# Designing a minibinder against a Tsukamurella oxidase family protein

The starting design was an 87-residue minibinder that sat with one strand paired to its target, a pyridoxamine 5'-phosphate oxidase family protein from Tsukamurella.

Target sequence: MIRPHPIRTMSEQEAWQTVRAHRRARLVVAIDGRAEIFPIDYSVNRDLSIAFLTSPGRKLDCLEINPDCLLEIDVADDDHETAWSVIVRGAANRDVADDALARAMDGGAQTSLDYPKYDVVTITPTEISGRKFRLAAADTRLLLRSEEQSNCRNPRGAVQSELQC

Starting design: GSDYDEDYPFSFEVGGFRINQRDPTDPDELASFLRALFAANLLLGRRSADEVRRALEESGLLERLRESGLSDEEIEELIDELVERYR

Structure prediction before any mutation:
């Protein structure tokens, strides 16, 4: 029996709604025929540039070599029947503007007491695309496990946020 | 000190990609990296989805998915769906 899993292309507006509503991505940087993938927590500035806070390390080293990067954001709906995968391409820069941190925090970035000093990296988007698809059973199981792990730190009931919008 | 970016206590390579992990036991991190790997290869023009599948089979990543509780049939279905999504 063949299981149908239709894929729909998202509009740009739909893709940006997804990006603005979420905070986790995979950063992809290509270096001399190889690439590195990093999990990051991002925020979206008012001008739709995308920011993340970081300290010195592999991410900054890679982006100094090649600022052209890709973010992959994946999200599932509350009933775990459908998901979105959004890809943003852009150019990353260490943002030295005096207001860079304030702009990122206005978009939802959070600082950590464990890292009192950090850089703001700002990604200027050049392309955005997204796909919406139905989840396979294996996808659903992996996503449910991730959400349970995410929620254990502050266990709240499965209250649908849509009822409170 | 600890002034480096987030700790990535485990990394491995698949098809020329180095995957950096915060938590090597988290199955969602693996699933998210699979999606990112297929998407990145398609968009960067490096390898076809079928070539990525073969690299995954050789990398040990599929064994880690089995250890997270997925059956071989579930893993096959997931990879088939990813290949189709990013063909």
């Amino acid at each position: 029996m063949i299981r149908p899993h239709p894929i729909r292309t998202m509009s740009e507006q739909e893709a940006w709604q997804t990006v603005r509503a979420h905070r986790r991505a995979r950063l992809v940087v290509a270096i001399d025929g190889r690439a590195e993938i990093f999990p990051i927590d991002y925020s979206v500035n008012r001008d739709l540039s995308i920011a993340f806070l970081t300290s010195p390390g592999r991410k900054l080293d890679c982006l100094e070599i090649n600022p052209d990067c890709l973010l992959e954001i994946d999200v599932a709906d509350d009933d775990h029947e459908t998901a979105w995968s959004v890809i943003v391409r852009g150019a990353a820069n260490r943002d030295v503007a005096d207001d860079a941190l304030a702009r990122a925090m206005d978009g939802g970035a959070q600082t950590s007491l464990d890292y009192p000093k950090y850089d703001v990296v700002t990604i200027t988007p050049t392309e955005i695309s997204g796909r919406k698809f139905r989840l396979a059973a294996a996808d659903t199981r992996l996503l449910l496990r991730s959400e349970e792990q995410s929620n254990c730190r502050n266990p709240r009931g499965a209250v649908q946020s849509e009822l409170q919008c | 000190g600890s002034d480096y970016d987030e700790d990535y206590p485990f990394s491995f390579e698949v098809g020329g990609f180095r995957i950096n992990q915060r938590d090597p036991t988290d199955p969602d991190e693996l699933a998210s990296f699979l999606r990112a790997l297929f998407a990145a290869n398609l968009l960067l023009g490096r390898r076809s989805a079928d070539e990525v599948r073969r690299a995954l089979e050789e990398s040990g990543l599929l064994e880690r998915l089995r250890e997270s509780g997925l059956s071989d049939e579930e893993i096959e279905e997931l990879i088939d769906e990813l290949v189709e999504r990013y063909r």

Binder residues Gly16, Arg18 and Asn20 formed backbone hydrogen bonds with target Ala35 and Ile37. The binder's first helix lay across the target's sheet, by Arg26 and Asp74, and its fourth helix reached target Phe133, Asp139 and Arg141.

All structures and outcomes here are model predictions, untested by experiment. Each step made substitutions in the incumbent, the best design up to that point.

## Step 1: p.Glu77Tyr and p.Tyr86Asp

Binder Glu77 only grazed target His5, while Tyr86 hydrogen-bonded to target Ser85. Replacing both was expected to hurt badly. The binder shifted, Tyr77 hardly reached target Pro4, and Asp86 found no steady partner. Losing the Ser85 bond may have mattered, though neither substitution was tried alone.

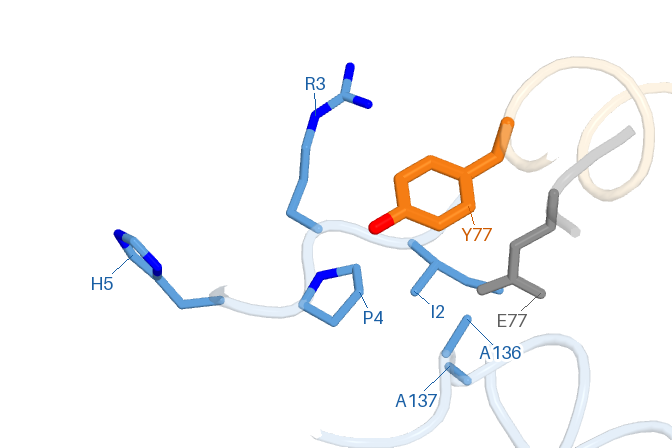
The p.Glu77Tyr site, with the old side chain gray, the new one orange, and target residues including Pro4 and His5 blue. Each close-up shows one of several predicted models, with close polar atoms joined by dashes; the text goes by what most predictions agree on, which may be fewer bonds.

## Step 2: p.Asn20Thr and p.Arg46Ser

On the binder's pairing strand, Asn20 hydrogen-bonded to target Glu36 and Ile37, and in a loop Arg46 bonded to the backbone of target Gly33 and Arg34. Together the substitutions were expected to hurt severely. The binder could no longer be placed reliably, so there were no contacts to explain the result.

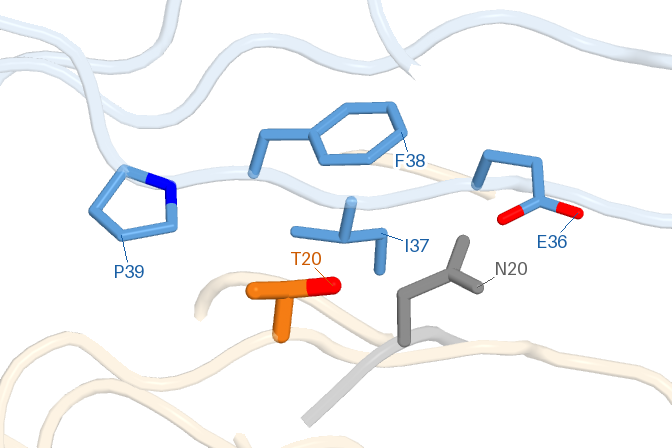
Binder p.Asn20Thr beside target Glu36, Ile37, Phe38 and Pro39.

## Step 3: p.Arg22Thr and p.Leu70Lys

Binder Arg22 formed a salt bridge with target Asp41, and binder Leu70 rested against target Ala138 and Leu142. This pair was expected to hurt. In a shifted pose, Thr22 just brushed target Pro39 and Lys70 scarcely met target Asp139. The lost bridge, the lost hydrophobic packing, or both could have been responsible.

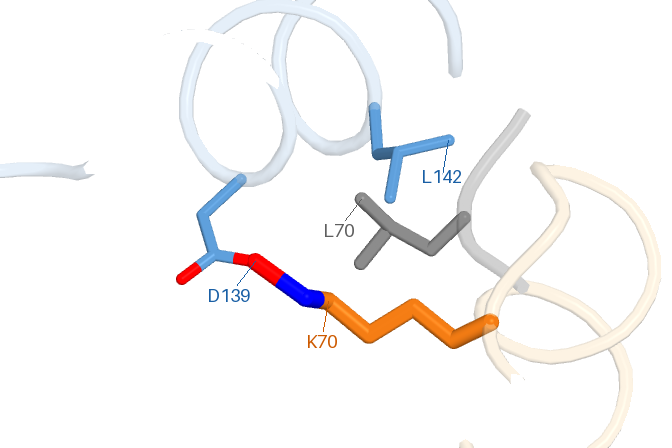
Binder p.Leu70Lys near target Asp139 and Leu142, with the old binder laid onto the new pose.

## Step 4: p.Asn20Tyr

Besides bonding to target Glu36 and Ile37, binder Asn20 lay against target Phe38. Tyrosine here was expected to hurt. It kept the strand pairing and a Glu36 bond and reached target Arg58, but binder Tyr8 lost contact with target Phe38 and Lys59. The ring may have crowded that neighbouring loop.

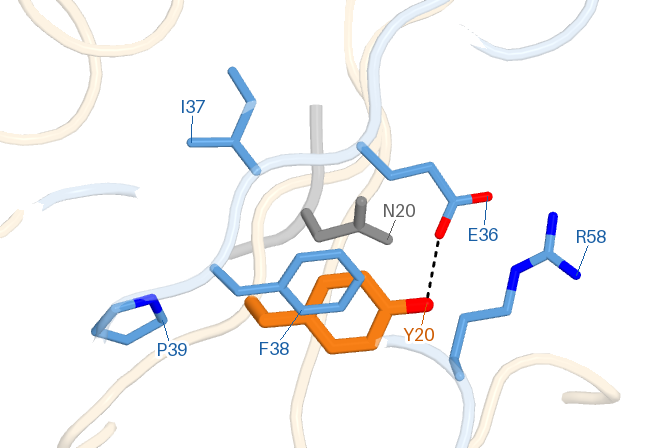
Position of p.Asn20Tyr among target Glu36, Phe38 and Arg58.

## Step 5: p.Arg35Leu and p.Leu43Phe

Binder Arg35 bridged two target carboxylates, Asp74 and Asp139, while Leu43 touched target Leu70 and Ile87. The combination was expected to hurt greatly. The pose moved, with Phe43 settling among target Ala30, Cys69, Leu70 and Arg89. Leu35 still touched target Asp74 but could not offset its charge, a plausible part of the cost.

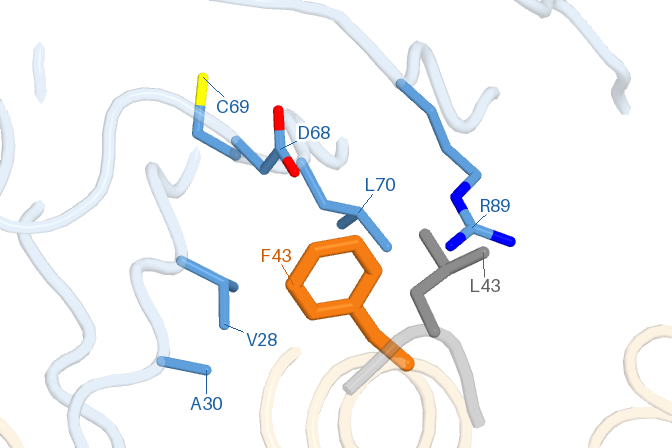
Binder p.Leu43Phe by target Ala30, Leu70 and Arg89, with the old binder superposed on the new pose.

## Step 6: p.Glu6Ala and p.Arg18Gly

Binder Glu6 made only glancing contact with target Lys59; Arg18 paired with the target strand and leaned on its Glu36. Trimming both was expected to hurt a great deal. Ala6 had no lasting contact, and Gly18 kept the backbone bonds but lost the packing. Glycine's flexibility may also have loosened the strand.

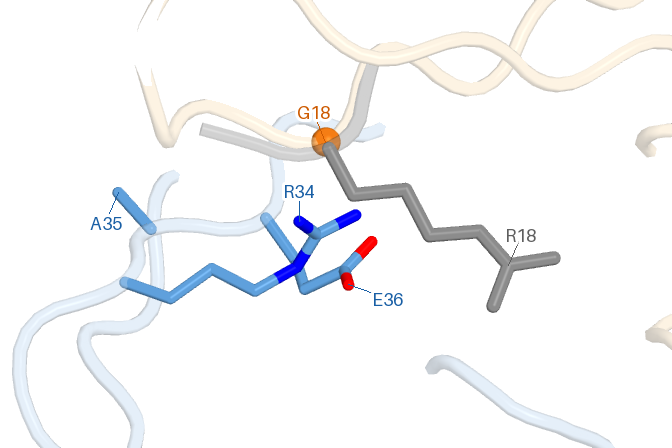
Binder p.Arg18Gly opposite target Arg34, Ala35 and Glu36.

## Step 7: p.Glu29Ser

Glu29, in the binder's first helix, had no steady target contact. Even so, serine was expected to hurt. Ser29 touched target Leu143, but binder Ser32 lost its bond to target Asp74, and Phe33 came away from target Arg26 and Ile37. The effect may have been indirect, through the seating of the helix.

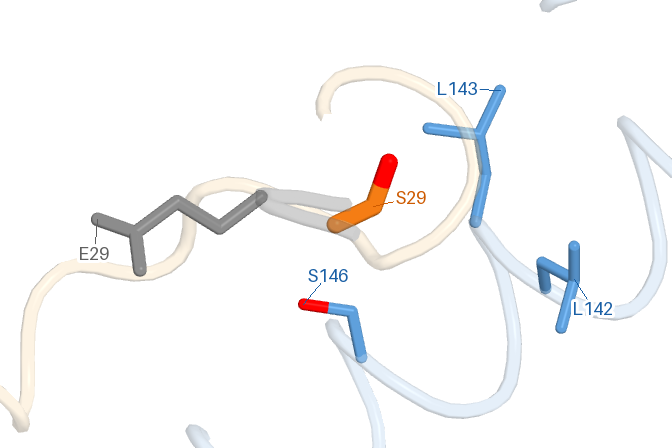
Binder p.Glu29Ser near target Leu142, Leu143 and Ser146, with the old binder overlaid on the new pose.

## Step 8: p.Leu44Met

Binder Leu44 was only just in reach of target Ala30 and Arg89. Methionine was expected to make little difference, and the starting design remained the incumbent. Met44 lay along target Gly33, Arg34 and Ala35, but ordering a flexible side chain may have offset the extra contact.

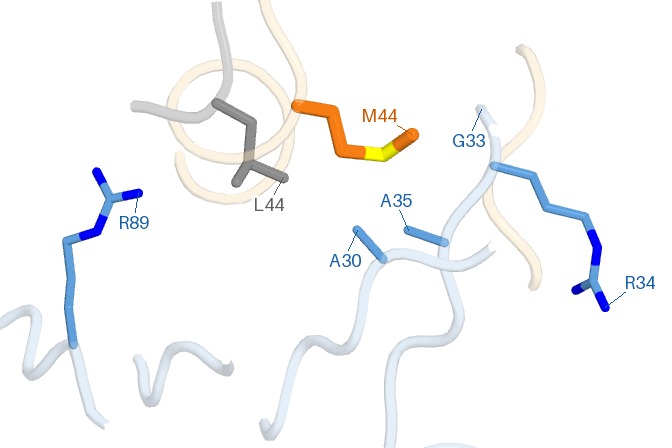
Binder p.Leu44Met alongside target Gly33, Arg34 and Ala35.

## Step 9: p.Phe33Asp

The ring of binder Phe33 sat against target Arg26, Ile37 and Pro39. Aspartate was expected to help greatly, and this design became the incumbent. Asp33 formed a salt bridge with target Arg26, while binder Thr25 and Asp28 gained contacts with target Gln149 and Leu143, respectively. Pairing the arginine's charge was apparently worth more than covering it with a ring.

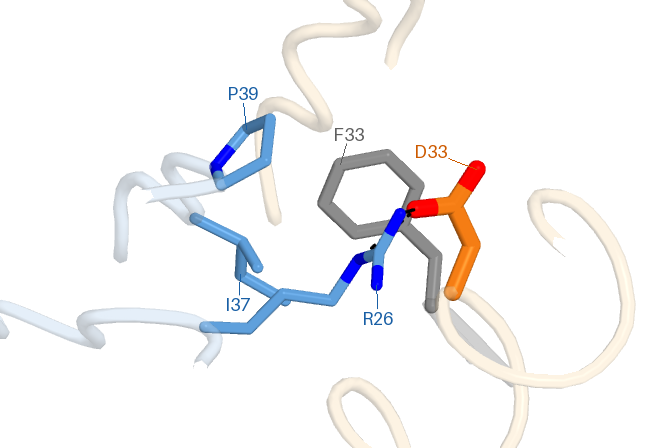
Binder p.Phe33Asp with target Arg26, Ile37 and Pro39.

## Step 10: p.Asn20Thr and p.Ala31Leu

Binder Asn20 still bonded to target Glu36 and Ile37, and Ala31 scarcely reached target Leu142. These substitutions were expected to help, and both were carried forward with Asp33. Thr20 gave up the Glu36 bond but kept the strand pairing and lay against target Phe38 and Pro39. Leu31 nestled against target Asp139, Leu142 and Leu143. Threonine suits a strand and leucine a hydrophobic patch, so either could have contributed. Threonine's presence in step 2, with a different partner and background, did not settle which.

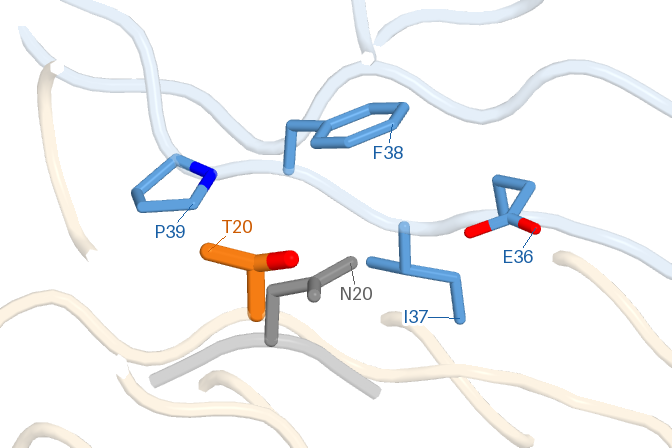
Binder p.Asn20Thr against target Glu36 through Pro39.

## Step 11: p.Arg35Lys

In the new incumbent, Arg35 bridged target Asp74 and Asp139 and touched Phe133. Lysine, despite keeping the charge, was expected to hurt. Of those partners it held only Asp74, suggesting that arginine's longer, forked side chain was needed to span both carboxylates.

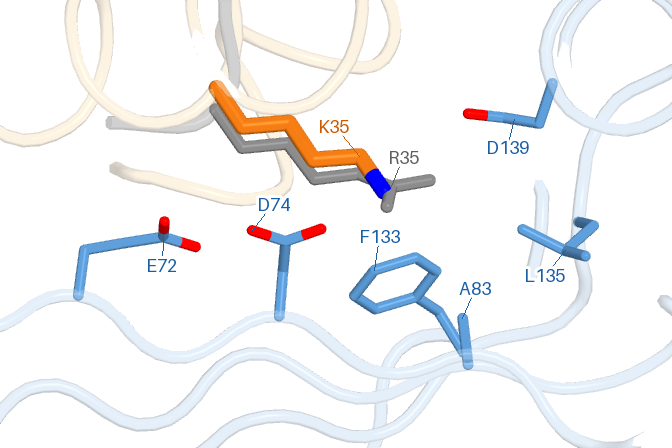
Binder p.Arg35Lys amid target Asp74, Phe133 and Asp139.

## Step 12: p.Leu44Phe and p.Tyr86Trp

Binder Leu44 skimmed target Ala30 and Ala35; Tyr86 hydrogen-bonded to target Ser85 and rested on Arg131. Enlarging both was expected to hurt badly. Phe44 met the two alanines more fully, and Trp86 touched target Ser85 and Ile87 without the hydrogen bond. Step 1 also lost that bond, which hinted at a role for the hydroxyl without isolating it.

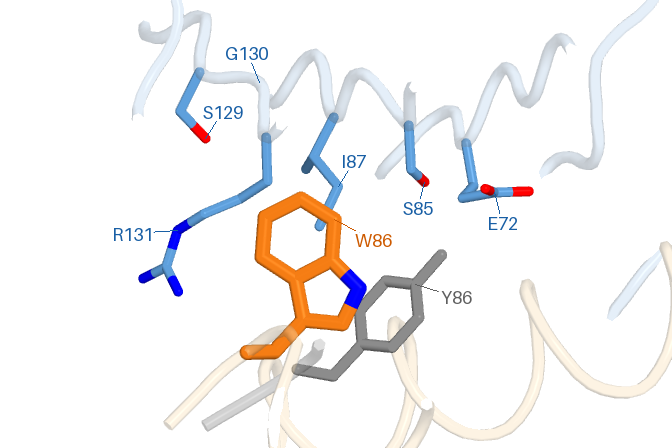
Binder p.Tyr86Trp next to target Ser85, Ile87 and Arg131.

## Step 13: p.Phe17Tyr and p.Glu81Pro

Binder Phe17 lay on target Ala35, and Glu81 on target Ala136. The two changes were expected to hurt severely. Tyr17 kept its contact, whereas Pro81 had no stable one. Proline lacks the amide hydrogen used in helical bonding and may have distorted the binder's fourth helix.

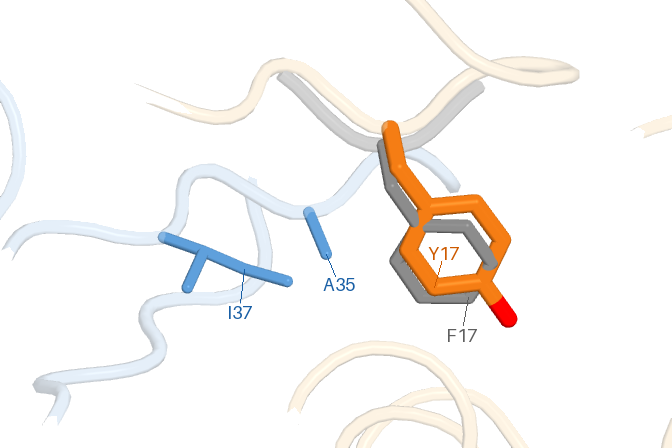
Binder p.Phe17Tyr by target Ala35 and Ile37.

## Step 14: p.Arg18Lys

Binder Arg18 paired with target Ala35 and Ile37, leaned on Glu36 and sat near the like charge of Arg58. Lysine was expected neither to help nor to hurt, so arginine stayed. Lys18 reproduced all these contacts, suggesting that either long, basic side chain would serve.

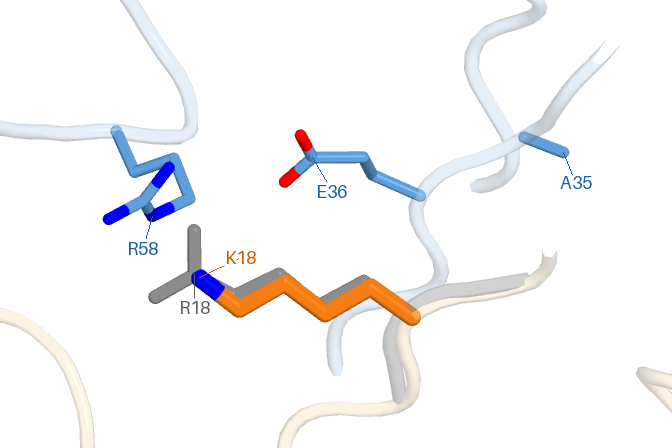
Binder p.Arg18Lys near target Ala35, Glu36 and Arg58.

## Step 15: p.Ser2Glu and p.Arg35Ile

Binder Ser2 lightly brushed target Arg58 and Asp61, while Arg35 held its two salt bridges. Changing both was expected to hurt greatly. Glu2 found no regular partner, and Ile35 put a hydrocarbon against target Glu72 and Asp74. The lost bridges were the likelier cause, in keeping with steps 5 and 11.

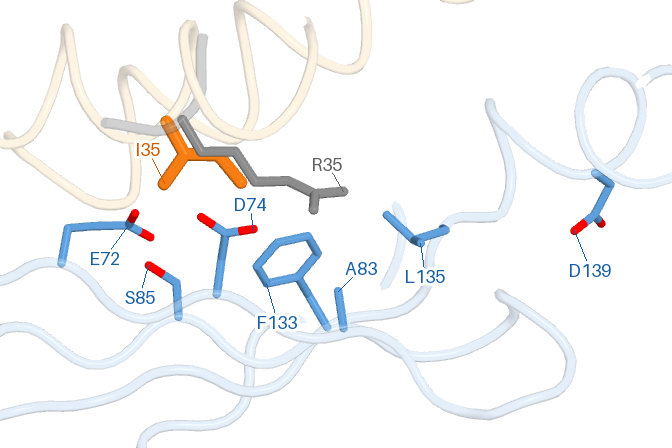
Binder p.Arg35Ile among target Glu72, Asp74 and Asp139.

## Step 16: p.Ser32Glu

Binder Ser32 touched target Arg26 and hydrogen-bonded to target Asp74. Introducing glutamate was expected to hurt. Glu32 gained a salt bridge to Arg26 but traded the hydrogen bond for a negative charge beside Asp74, which probably outweighed the gain.

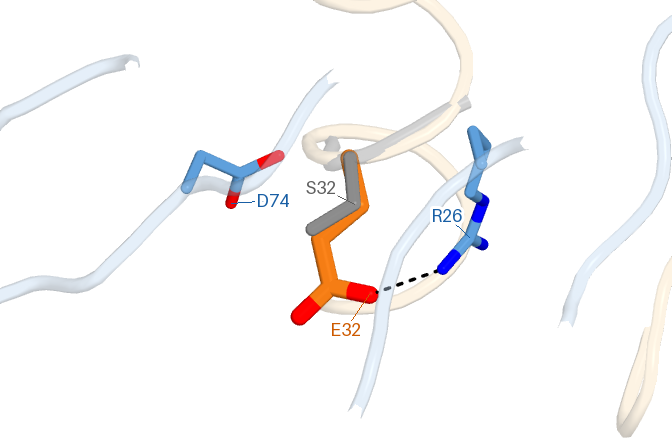
Binder p.Ser32Glu with target Arg26 and Asp74.

## Step 17: p.Leu31Phe and p.Leu43Met

Binder Leu31 fitted against target Asp139, Leu142 and Leu143, and Leu43 against target Leu70. Exchanging the two leucines was expected to hurt. Met43 added contacts with target Ile87 and Arg89, but Phe31 lost target Leu143, and binder Pro27 left target Arg145 and Ser146. A rigid ring may have fitted this target helix less well.

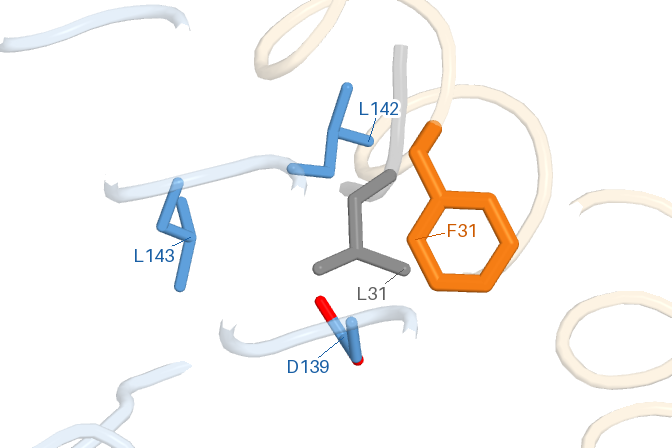
Binder p.Leu31Phe beside target Asp139, Leu142 and Leu143.

## Step 18: p.Thr20Asp and p.Arg85Met

Binder Thr20 lay against target Phe38 and Pro39; Arg85 bridged to target Asp139 and bonded to the backbone of Arg134. This combination was expected to hurt. Asp20 kept the strand pairing but lost Pro39, and Met85 touched target Ile7 and Phe133 without either of those polar links. Their loss, or aspartate's poor fit to strands, could explain it.

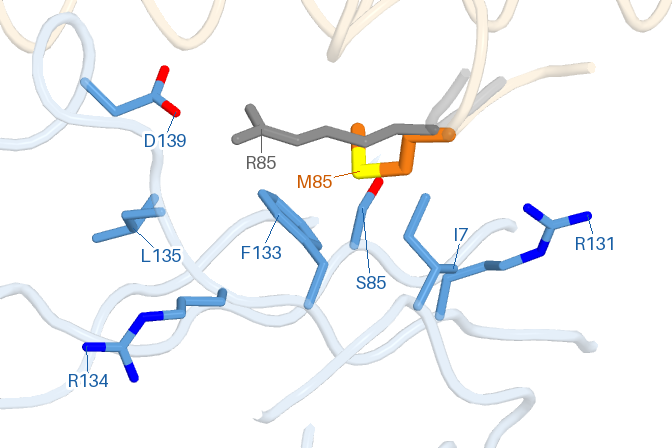
Binder p.Arg85Met near target Ile7, Phe133, Arg134 and Asp139.

## The final design and what this target wants

The best design came from step 10 and carried p.Asn20Thr, p.Ala31Leu and p.Phe33Asp. Together, these were expected to help greatly relative to the start.

Final design: GSDYDEDYPFSFEVGGFRITQRDPTDPDELLSDLRALFAANLLLGRRSADEVRRALEESGLLERLRESGLSDEEIEELIDELVERYR

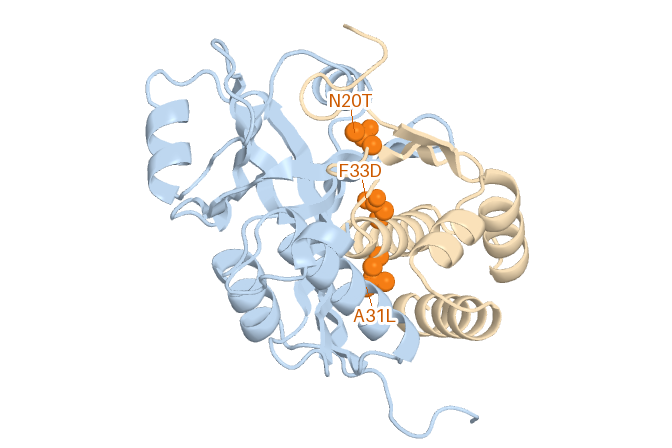
The final complex, with the target pale blue, the binder pale orange, and side chains that differ from the start as orange spheres.

The predictions favor a binder strand paired with target Ala35 and Ile37, with arginine or lysine at binder position 18. On the first helix, single substitutions support aspartate at 33 facing target Arg26, a small neutral hydrogen bond donor at 32, and arginine at 35 spanning target Asp74 and Asp139. Threonine at 20 and leucine at 31, the latter against target Leu142 and Leu143, are favored as a pair. Paired substitutions also argue, less firmly, for keeping binder Arg22, Arg46, Leu70, Arg85 and Tyr86.

The predictions disfavor an acid at binder position 32, tyrosine at 20, serine at 29, and lysine or a hydrophobic residue at 35. Glycine in the pairing strand and proline in the fourth helix are probably best avoided too. On this surface, well-placed charge appears to count for more than added bulk.